# Shaping a minibinder against a peptidyl-prolyl cis-trans isomerase

A tryptophan on a short helix was the most distinctive residue of the site studied here, on a peptidyl-prolyl cis-trans isomerase. Nearby, strands carried an arginine and several hydrophobic side chains, bordered by glycine-containing loops. The binder was a helical miniprotein of 67 residues. All structures were computed, and every effect on binding was judged from a model's assessment of the interface rather than from measurement.

Target sequence: MSFLKRFMATASTASTKANVFFDVAINSNPAGRIVFKLYDNAVPKTSRNFRELATGQHGFGYAKSIFHRIIPGFMVQGGDFTNNNGTGGRSIYGPKFPDENFTTKHSRPGLLSMANAGPNTNGSQFFITTDVTPWLDGKHVVFGEVIEGMDVLKTIEEQGSAGGQPKTKVSITSSGTV

Starting binder sequence: MSLKEEGKKILEELVPDPEVRQAYIPMLPFSEGNLELAEQLIRILKYFPESKRDKVDELIKVIEKYQ

In silico complex, binder last:
């Protein structure tokens, strides 16, 4: 088992960039896994930040944090692992880092994009679109997409409200690479 | 007056929290003359509780006026 596991991991690393997973709970009940492909070629710095916050390799990151703002028909937002309310978070590079580029548009549901407080204020907060959001183009850096768990994303979305406050706690119980 | 200006006035009453309001305000000009985006915004607005229905309906009428 150990040798075969190591061999398979080594082969995978040699051929592809690692995807990111979140295991999600709703009201403390497991809701399933979301898997993201990150756009490492288009936005390497933004993708690295998200991946390494997902693994927690710097001693902080997304595991045990929440989706604090969910607006049905629009997006689900999380990644504030310091304050859990939208005022906090940080990047692996320091408190904030620049907008890398705006090449990818908010053109469909399931896109992964950076939340911010204006130009060049990326930290750790992110959102996942649940519909097209073209008014965000040129203002938020899109850096990945959901490739598994759109049903889980839908279940998360259903916990939201027009005011953005979730009806129940939605948490990332585990995160990392796959 | 524009959809953005009329809609923003209603949003100020509907969504008193300025952080949440900022999520809605940019949607207004993008919905003008774009039926698919206008319908999306209307779907989002229907998630407001029944206690807000009169204000939601007022905003929907404004969105429809500019189609």
């Amino acid at each position: 088992m150990s040798f075969l596991k190591r061999f398979m991991a080594t082969a995978s690393t040699a051929s592809t960039k690692a995807n990111v997973f979140f295991d999600v709970a709703i009201n403390s009940n497991p809701a399933g896994r979301i898997v993201f492909k990150l756009y490492d070629n288009a936005v390497p710095k933004t993708s690295r930040n998200f991946r390494e916050l997902a693994t927690g390799q710097h001693g902080f990151g997304y595991a045990k944090s929440i989706f604090h703002r969910i607006i049905p028909g629009f997006m689900v937002q999380g990644g504030d692992f310091t304050n859990n309310n939208g005022t906090g978070g940080r990047s692996i590079y320091g408190p904030k880092f620049p907008d890398e580029n705006f090449t990818t548009k908010h053109s469909r549901p399931g896109l992964l994009s950076m939340a911010n407080a204006g130009p060049n204020t990326n930290g750790s907060q992110f959102f996942i679109t649940t519909d097209v959001t073209p008014w965000l183009d040129g203002k938020h850096v899109v850096f990945g997409e959901v490739i598994e768990g759109m049903d889980v994303l839908k279940t998360i979305e259903e916990q939201g409200s027009a005011g953005g406050q979730p009806k129940t706690k939605v948490s990332i119980t585990s995160s990392g690479t796959v | 007056m524009s959809l953005k200006e009329e809609g923003k006035k209603i949003l100020e009453e509907l969504v008193p929290d300025p952080e949440v309001r900022q999520a809605y305000i940019p949607m207004l000009p993008f919905s003008e003359g774009n039926l698919e985006l206008a319908e999306q915004l209307i779907r989002i607005l229907k998630y407001f509780p029944e206690s807000k229905r009169d204000k939601v309906d007022e905003l929907i009428k404004v969105i429809e006026k500019y189609q």

In the starting model, the binder presented its second and third helices to the target. Each variant added one substitution to the best design so far and was compared with that design.

## 1. L37M

Replacing L37 with methionine in the binder's third helix lowered predicted affinity sharply. The leucine had rested against target P134, next to the tryptophan, W135. The variant could not be placed reliably on the target, so its contacts offered no explanation. Methionine is also hydrophobic, but its longer, unbranched chain may have fitted the proline less well. The starting design was retained.

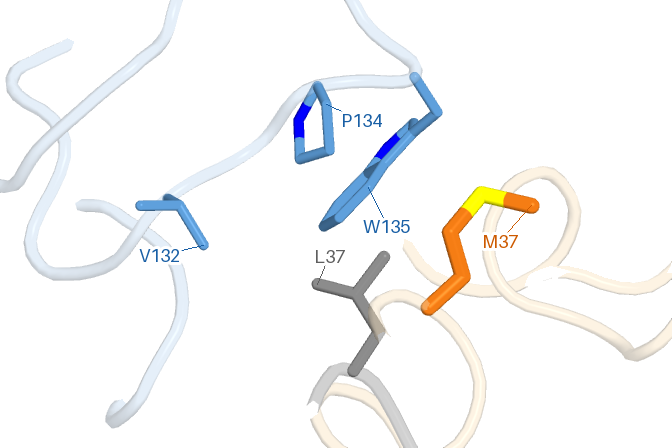
The L37M substitution beside target V132, P134 and W135, with the old side chain gray, the new one orange and target residues blue. Throughout, dashed lines are the polar contacts of just the one model drawn; only those that persist from model to model count as bonds in the text.

## 2. E19Q

With E19Q, in the binder's second helix, predicted affinity was much higher. The glutamate had only grazed target R69, and the glutamine made similarly faint contact with R69, N85 and T87. These contacts did not account for so large a change. The substitution removed a negative charge while preserving size and adding a hydrogen-bond donor, so a neutral amide may have suited this polar edge better, despite the nearby arginine. Q19 was carried forward.

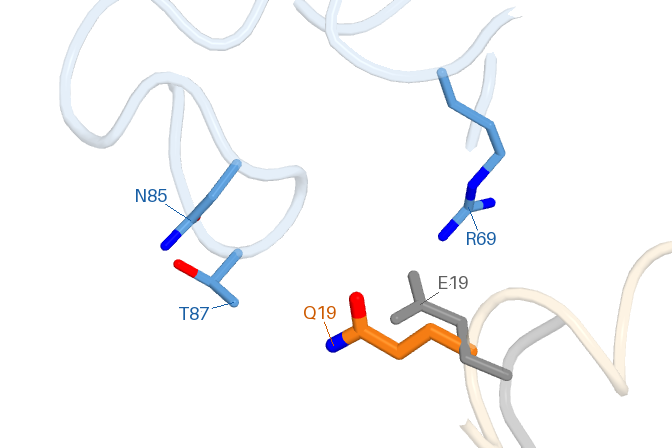
The E19Q substitution with target R69, N85 and T87.

## 3. A23M

Predicted affinity rose when A23, one turn along the same helix, became methionine. The alanine had scarcely reached target I71, F74 and W135, whereas the methionine settled against R69, F74 and M75. In addition, binder Q19 now formed a hydrogen bond to R69, and binder V20 came into contact with that arginine. The long, flexible side chain probably filled space that alanine had left empty and helped seat its neighbours. M23 joined Q19 in the best design so far.

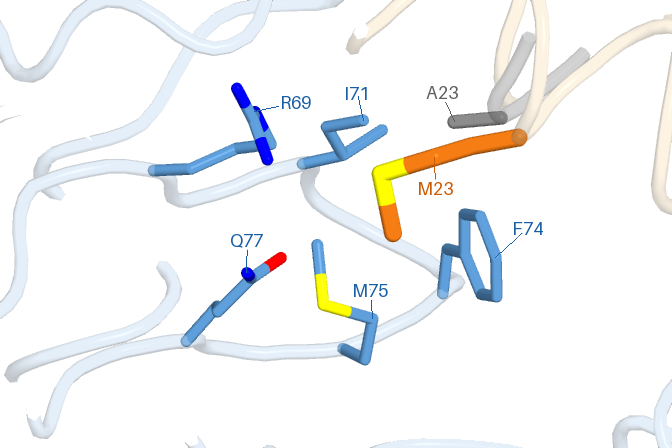
The A23M substitution among target R69, I71, F74, M75 and Q77.

## 4. L37I

The substitution L37I raised predicted affinity. Where leucine had met target P134, isoleucine met both P134 and W135, although binder P26 lost its own contact with the tryptophan. Isoleucine has the same volume as leucine but branches closer to the backbone, which may have placed its bulk more snugly against the two rings. Together with the methionine variant, this suggested that shape mattered here as well as hydrophobicity. I37 was kept, alongside Q19 and M23.

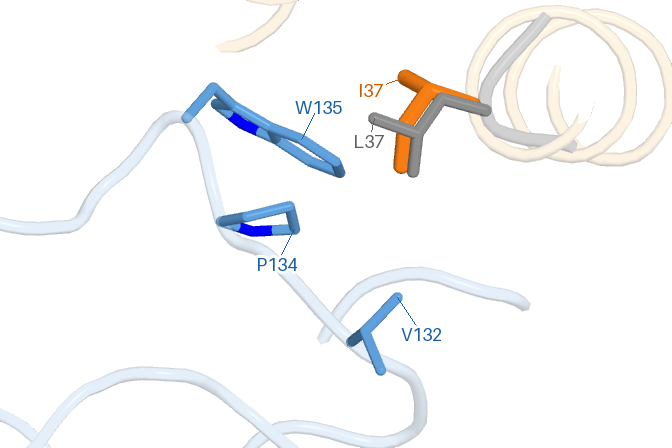
The L37I substitution beside target V132, P134 and W135.

## 5. F30W

Enlarging F30 to tryptophan in the binder's second helix made predicted affinity fall steeply. Both side chains lay against target P134 and W135, and binder P26 even regained its contact with W135. At the other end of the site, however, binder F48 no longer reached target G163. The larger ring may have shifted the binder, although the contacts explained the loss only in part. F30 was retained.

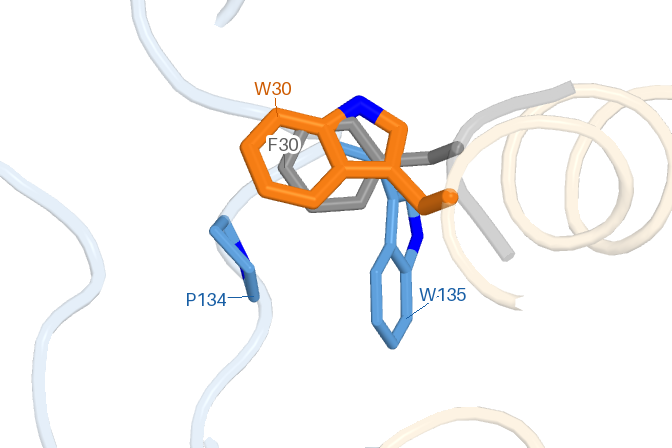
The F30W substitution with target P134 and W135.

## 6. F48L

Predicted affinity was far lower with F48L, in the loop after the binder's third helix. The phenylalanine had covered target A162 and G163, while leucine reached only A162. Such small residues leave the backbone exposed, and a broad, flat ring probably covered that surface better than a shorter, branched chain could. The substitution was discarded.

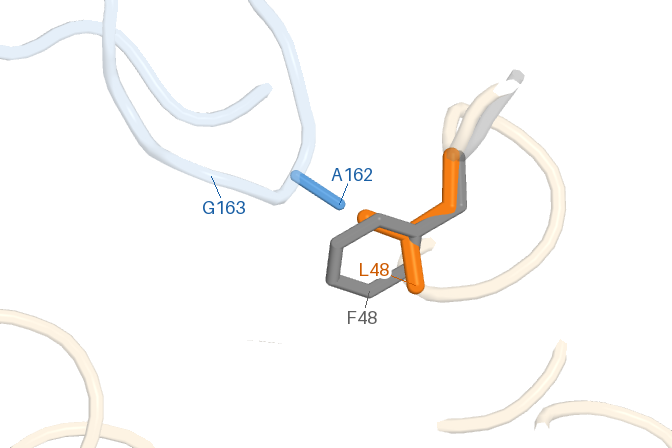
The F48L substitution beside target A162 and G163.

## 7. Q40K

Changing Q40 to lysine in the binder's third helix brought a large fall in predicted affinity. The glutamine had formed hydrogen bonds to the backbone of target G73 and V132 while lying against D131 and W135. Lysine stayed against W135 and made a salt bridge with D131, but lost the backbone bonds. An amide can both donate and accept hydrogen bonds, whereas a charged amino group only donates and is costly to withdraw from water. The salt bridge apparently could not compensate, and Q40 remained.

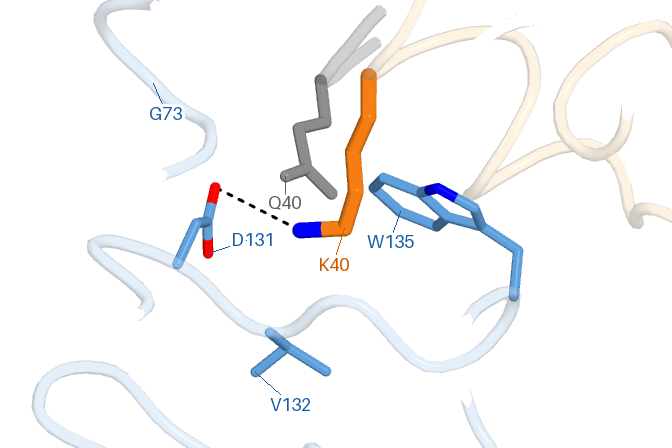
The Q40K substitution with target G73, D131, V132 and W135.

## 8. Y24Q

When Y24 in the binder's second helix became glutamine, predicted affinity dropped markedly. The tyrosine had combined contact with target I71 and a hydrogen bond to the backbone of A162. No dependable binding arrangement emerged for the variant. Glutamine can form hydrogen bonds too, but it probably lacked the reach and nonpolar surface to serve both roles. The tyrosine was kept.

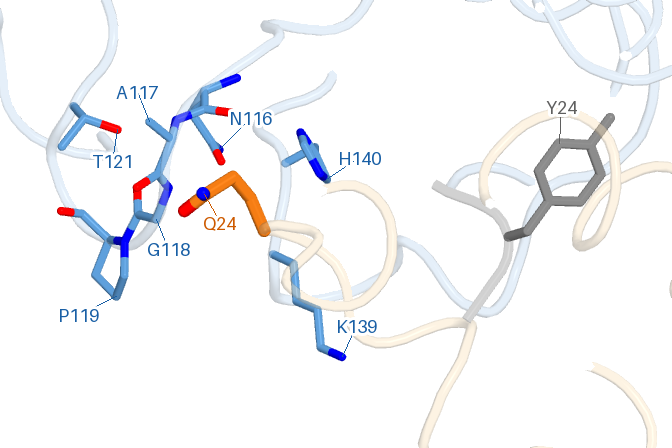
The Y24Q variant laid onto the earlier design's pose, with target residues including N116, A117, P119, K139 and H140.

## 9. F30I

The variant F30I had much lower predicted affinity. Binder F30 had spanned target P134 and W135, but isoleucine kept only the contact with W135. Its branching close to the backbone may also have strained the helix at this position. Since both a larger aromatic and a smaller aliphatic residue had fared poorly, phenylalanine seemed well matched to the available space, and it stayed.

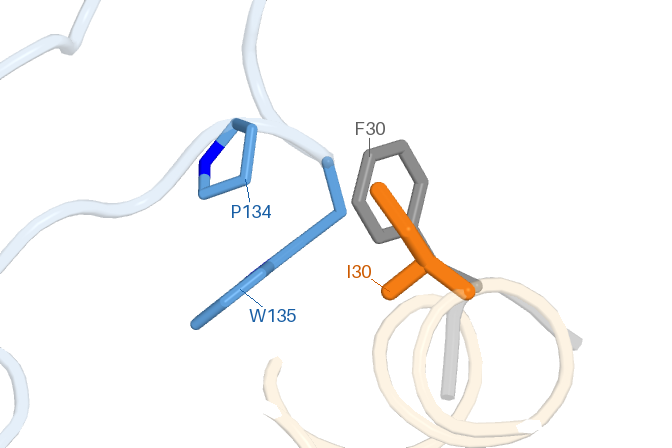
The F30I substitution with target P134 and W135.

## 10. R43Q

Predicted affinity fell substantially with R43Q in the binder's third helix. The arginine had only brushed target D131; the glutamine made no consistent contact with the target, and binder F48 lost touch with G163. This was a large effect for so peripheral a residue, and the contacts did little to explain it. Arginine may have supplied a longer-range attraction to the aspartate or supported the binder's own fold. R43 was retained.

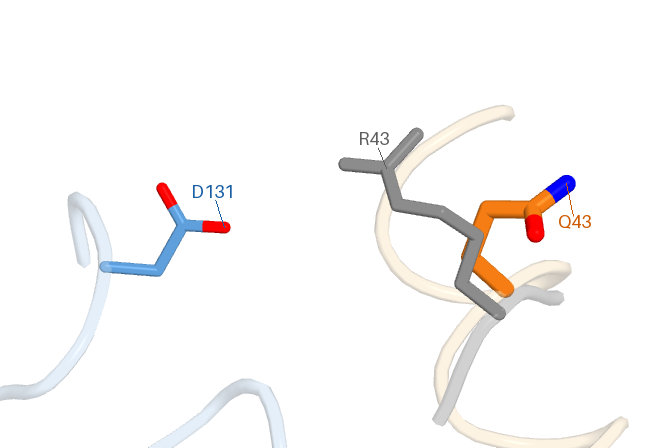
The R43Q substitution near target D131.

## 11. M27E

Putting glutamate in place of M27, in the binder's second helix, left predicted affinity far lower. The methionine had lain against target W135, and without it the complex could not be modelled with confidence. A carboxylate beside that largely nonpolar ring would probably have had to shed water without gaining a compensating partner. The substitution was not carried forward.

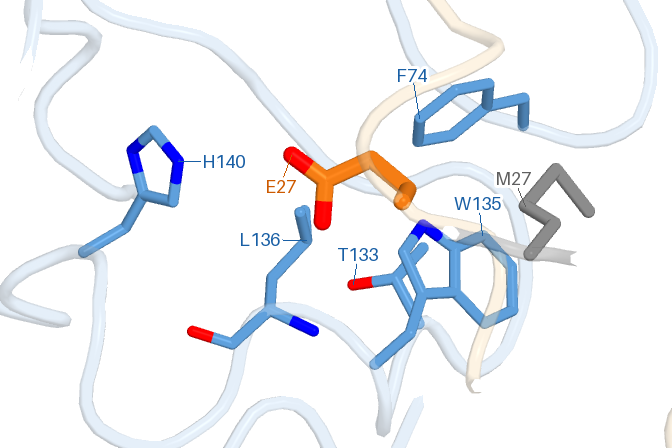
The M27E variant laid onto the earlier design's pose, with target F74, T133, W135, L136 and H140.

## 12. F48S

With serine replacing binder F48, predicted affinity fell heavily. The ring's coverage of target A162 and G163 shrank to a glancing contact with A162, and the wider interface rearranged. The backbone of binder M23 gained a hydrogen bond to target W135, binder Y24 met target F74, and binder E32 formed a salt bridge with target K139. Meanwhile, M23 left target M75, and binder F30 left both P134 and W135.

The new polar contacts apparently did not repay the lost packing. As with leucine, a smaller side chain seemed unable to hold this end of the interface, so F48 stayed.

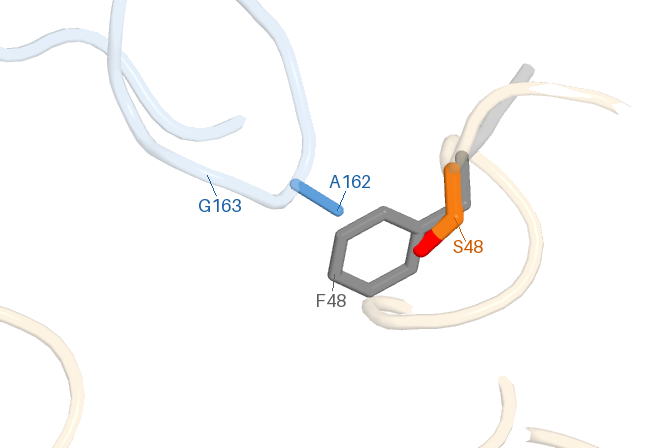
The F48S substitution beside target A162 and G163.

## 13. I37D

Predicted affinity was much lower after binder I37 was changed to aspartate. Isoleucine had fitted against target P134 and W135, whereas the variant had no convincing position on the target. Aspartate is short, charged and relatively unfavorable in helices, any of which could have contributed. The result was consistent with a need for nonpolar bulk of a particular shape, and I37 was retained.

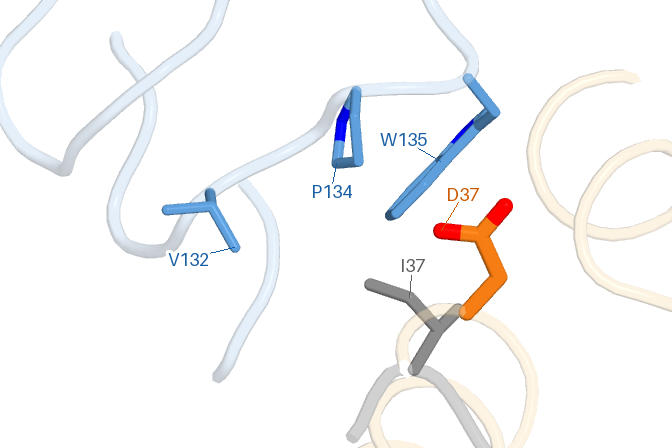
The I37D substitution beside target V132, P134 and W135.

## 14. Q19L

Exchanging binder Q19 for leucine caused a steep decline in predicted affinity. The glutamine's hydrogen bond to target R69 gave way to a faint contact, and binder F48 again lost G163. Leucine is neutral but cannot form side-chain hydrogen bonds. Taken with the original glutamate, this suggested that the position favored a residue that was both uncharged and polar. Q19 was kept.

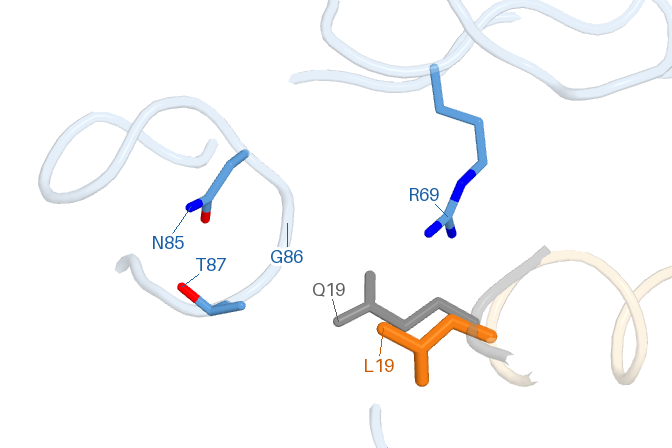
The Q19L substitution with target R69, N85, G86 and T87.

## 15. I44F

For I44F, in the binder's third helix, predicted affinity was far lower. Isoleucine had touched target G73, and phenylalanine extended this contact to F74 and W135. However, binder Q40 lost its hydrogen bond to the G73 backbone and its contact with D131, while binder F48 lost G163. The ring probably crowded the interface, gaining contacts at its neighbours' expense. I44 was retained.

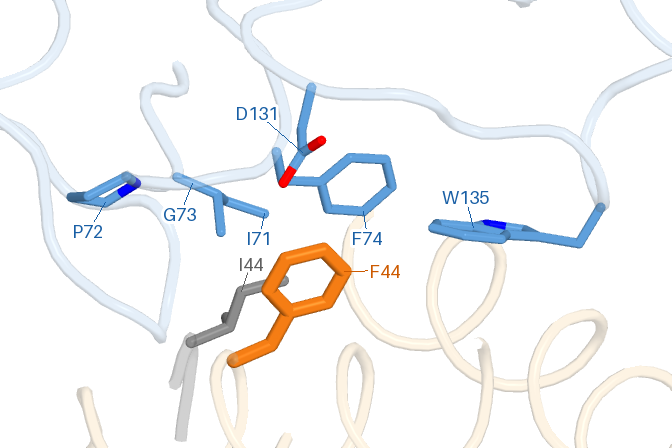
The I44F substitution among target I71, P72, G73, F74, D131 and W135.

## The best design

The best design overall was variant 4, which combined E19Q, A23M and L37I. Its interface was modelled with confidence, and its predicted affinity was much higher than that of the starting design.

Final binder sequence: MSLKEEGKKILEELVPDPQVRQMYIPMLPFSEGNLEIAEQLIRILKYFPESKRDKVDELIKVIEKYQ

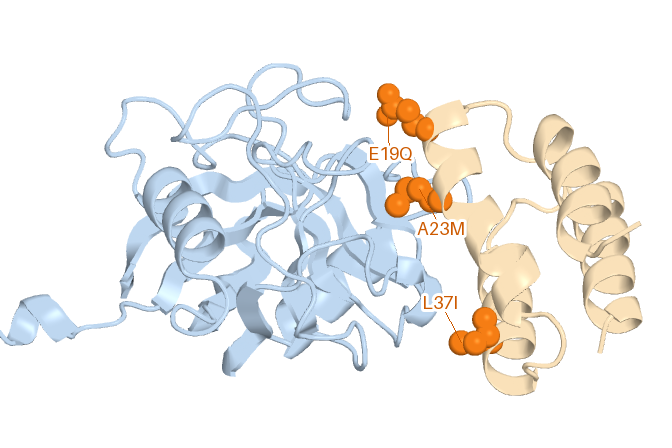
The whole final complex, with the target pale blue, the binder pale orange and the side chains that differed from the start as orange spheres.

## What the predictions favored

Around target W135, the predictions favored closely fitted nonpolar side chains on the binder: methionine at 27, and phenylalanine at 30 and isoleucine at 37, which also covered P134. Against the target's strands, they favored methionine at binder position 23, reaching R69, F74 and M75, with a neutral amide at 19 to hydrogen bond to R69.

The target's loops were best served by aromatic rings and backbone hydrogen bonds. Binder Y24 bridged I71 and the A162 backbone, F48 covered A162 and G163, and Q40 bonded to the backbone of G73 and V132. Isoleucine at 44 left room for that glutamine, and arginine was preferred to glutamine at 43, near target D131. Binder V20 and Y47 also contributed contacts but were never varied.

The predictions disfavored acidic residues at binder positions 27 and 37, larger rings at 30 and 44, smaller side chains at 24, 30 and 48, methionine at 37, and leucine at 19. They also argued against trading the backbone hydrogen bonds of Q40 for a salt bridge.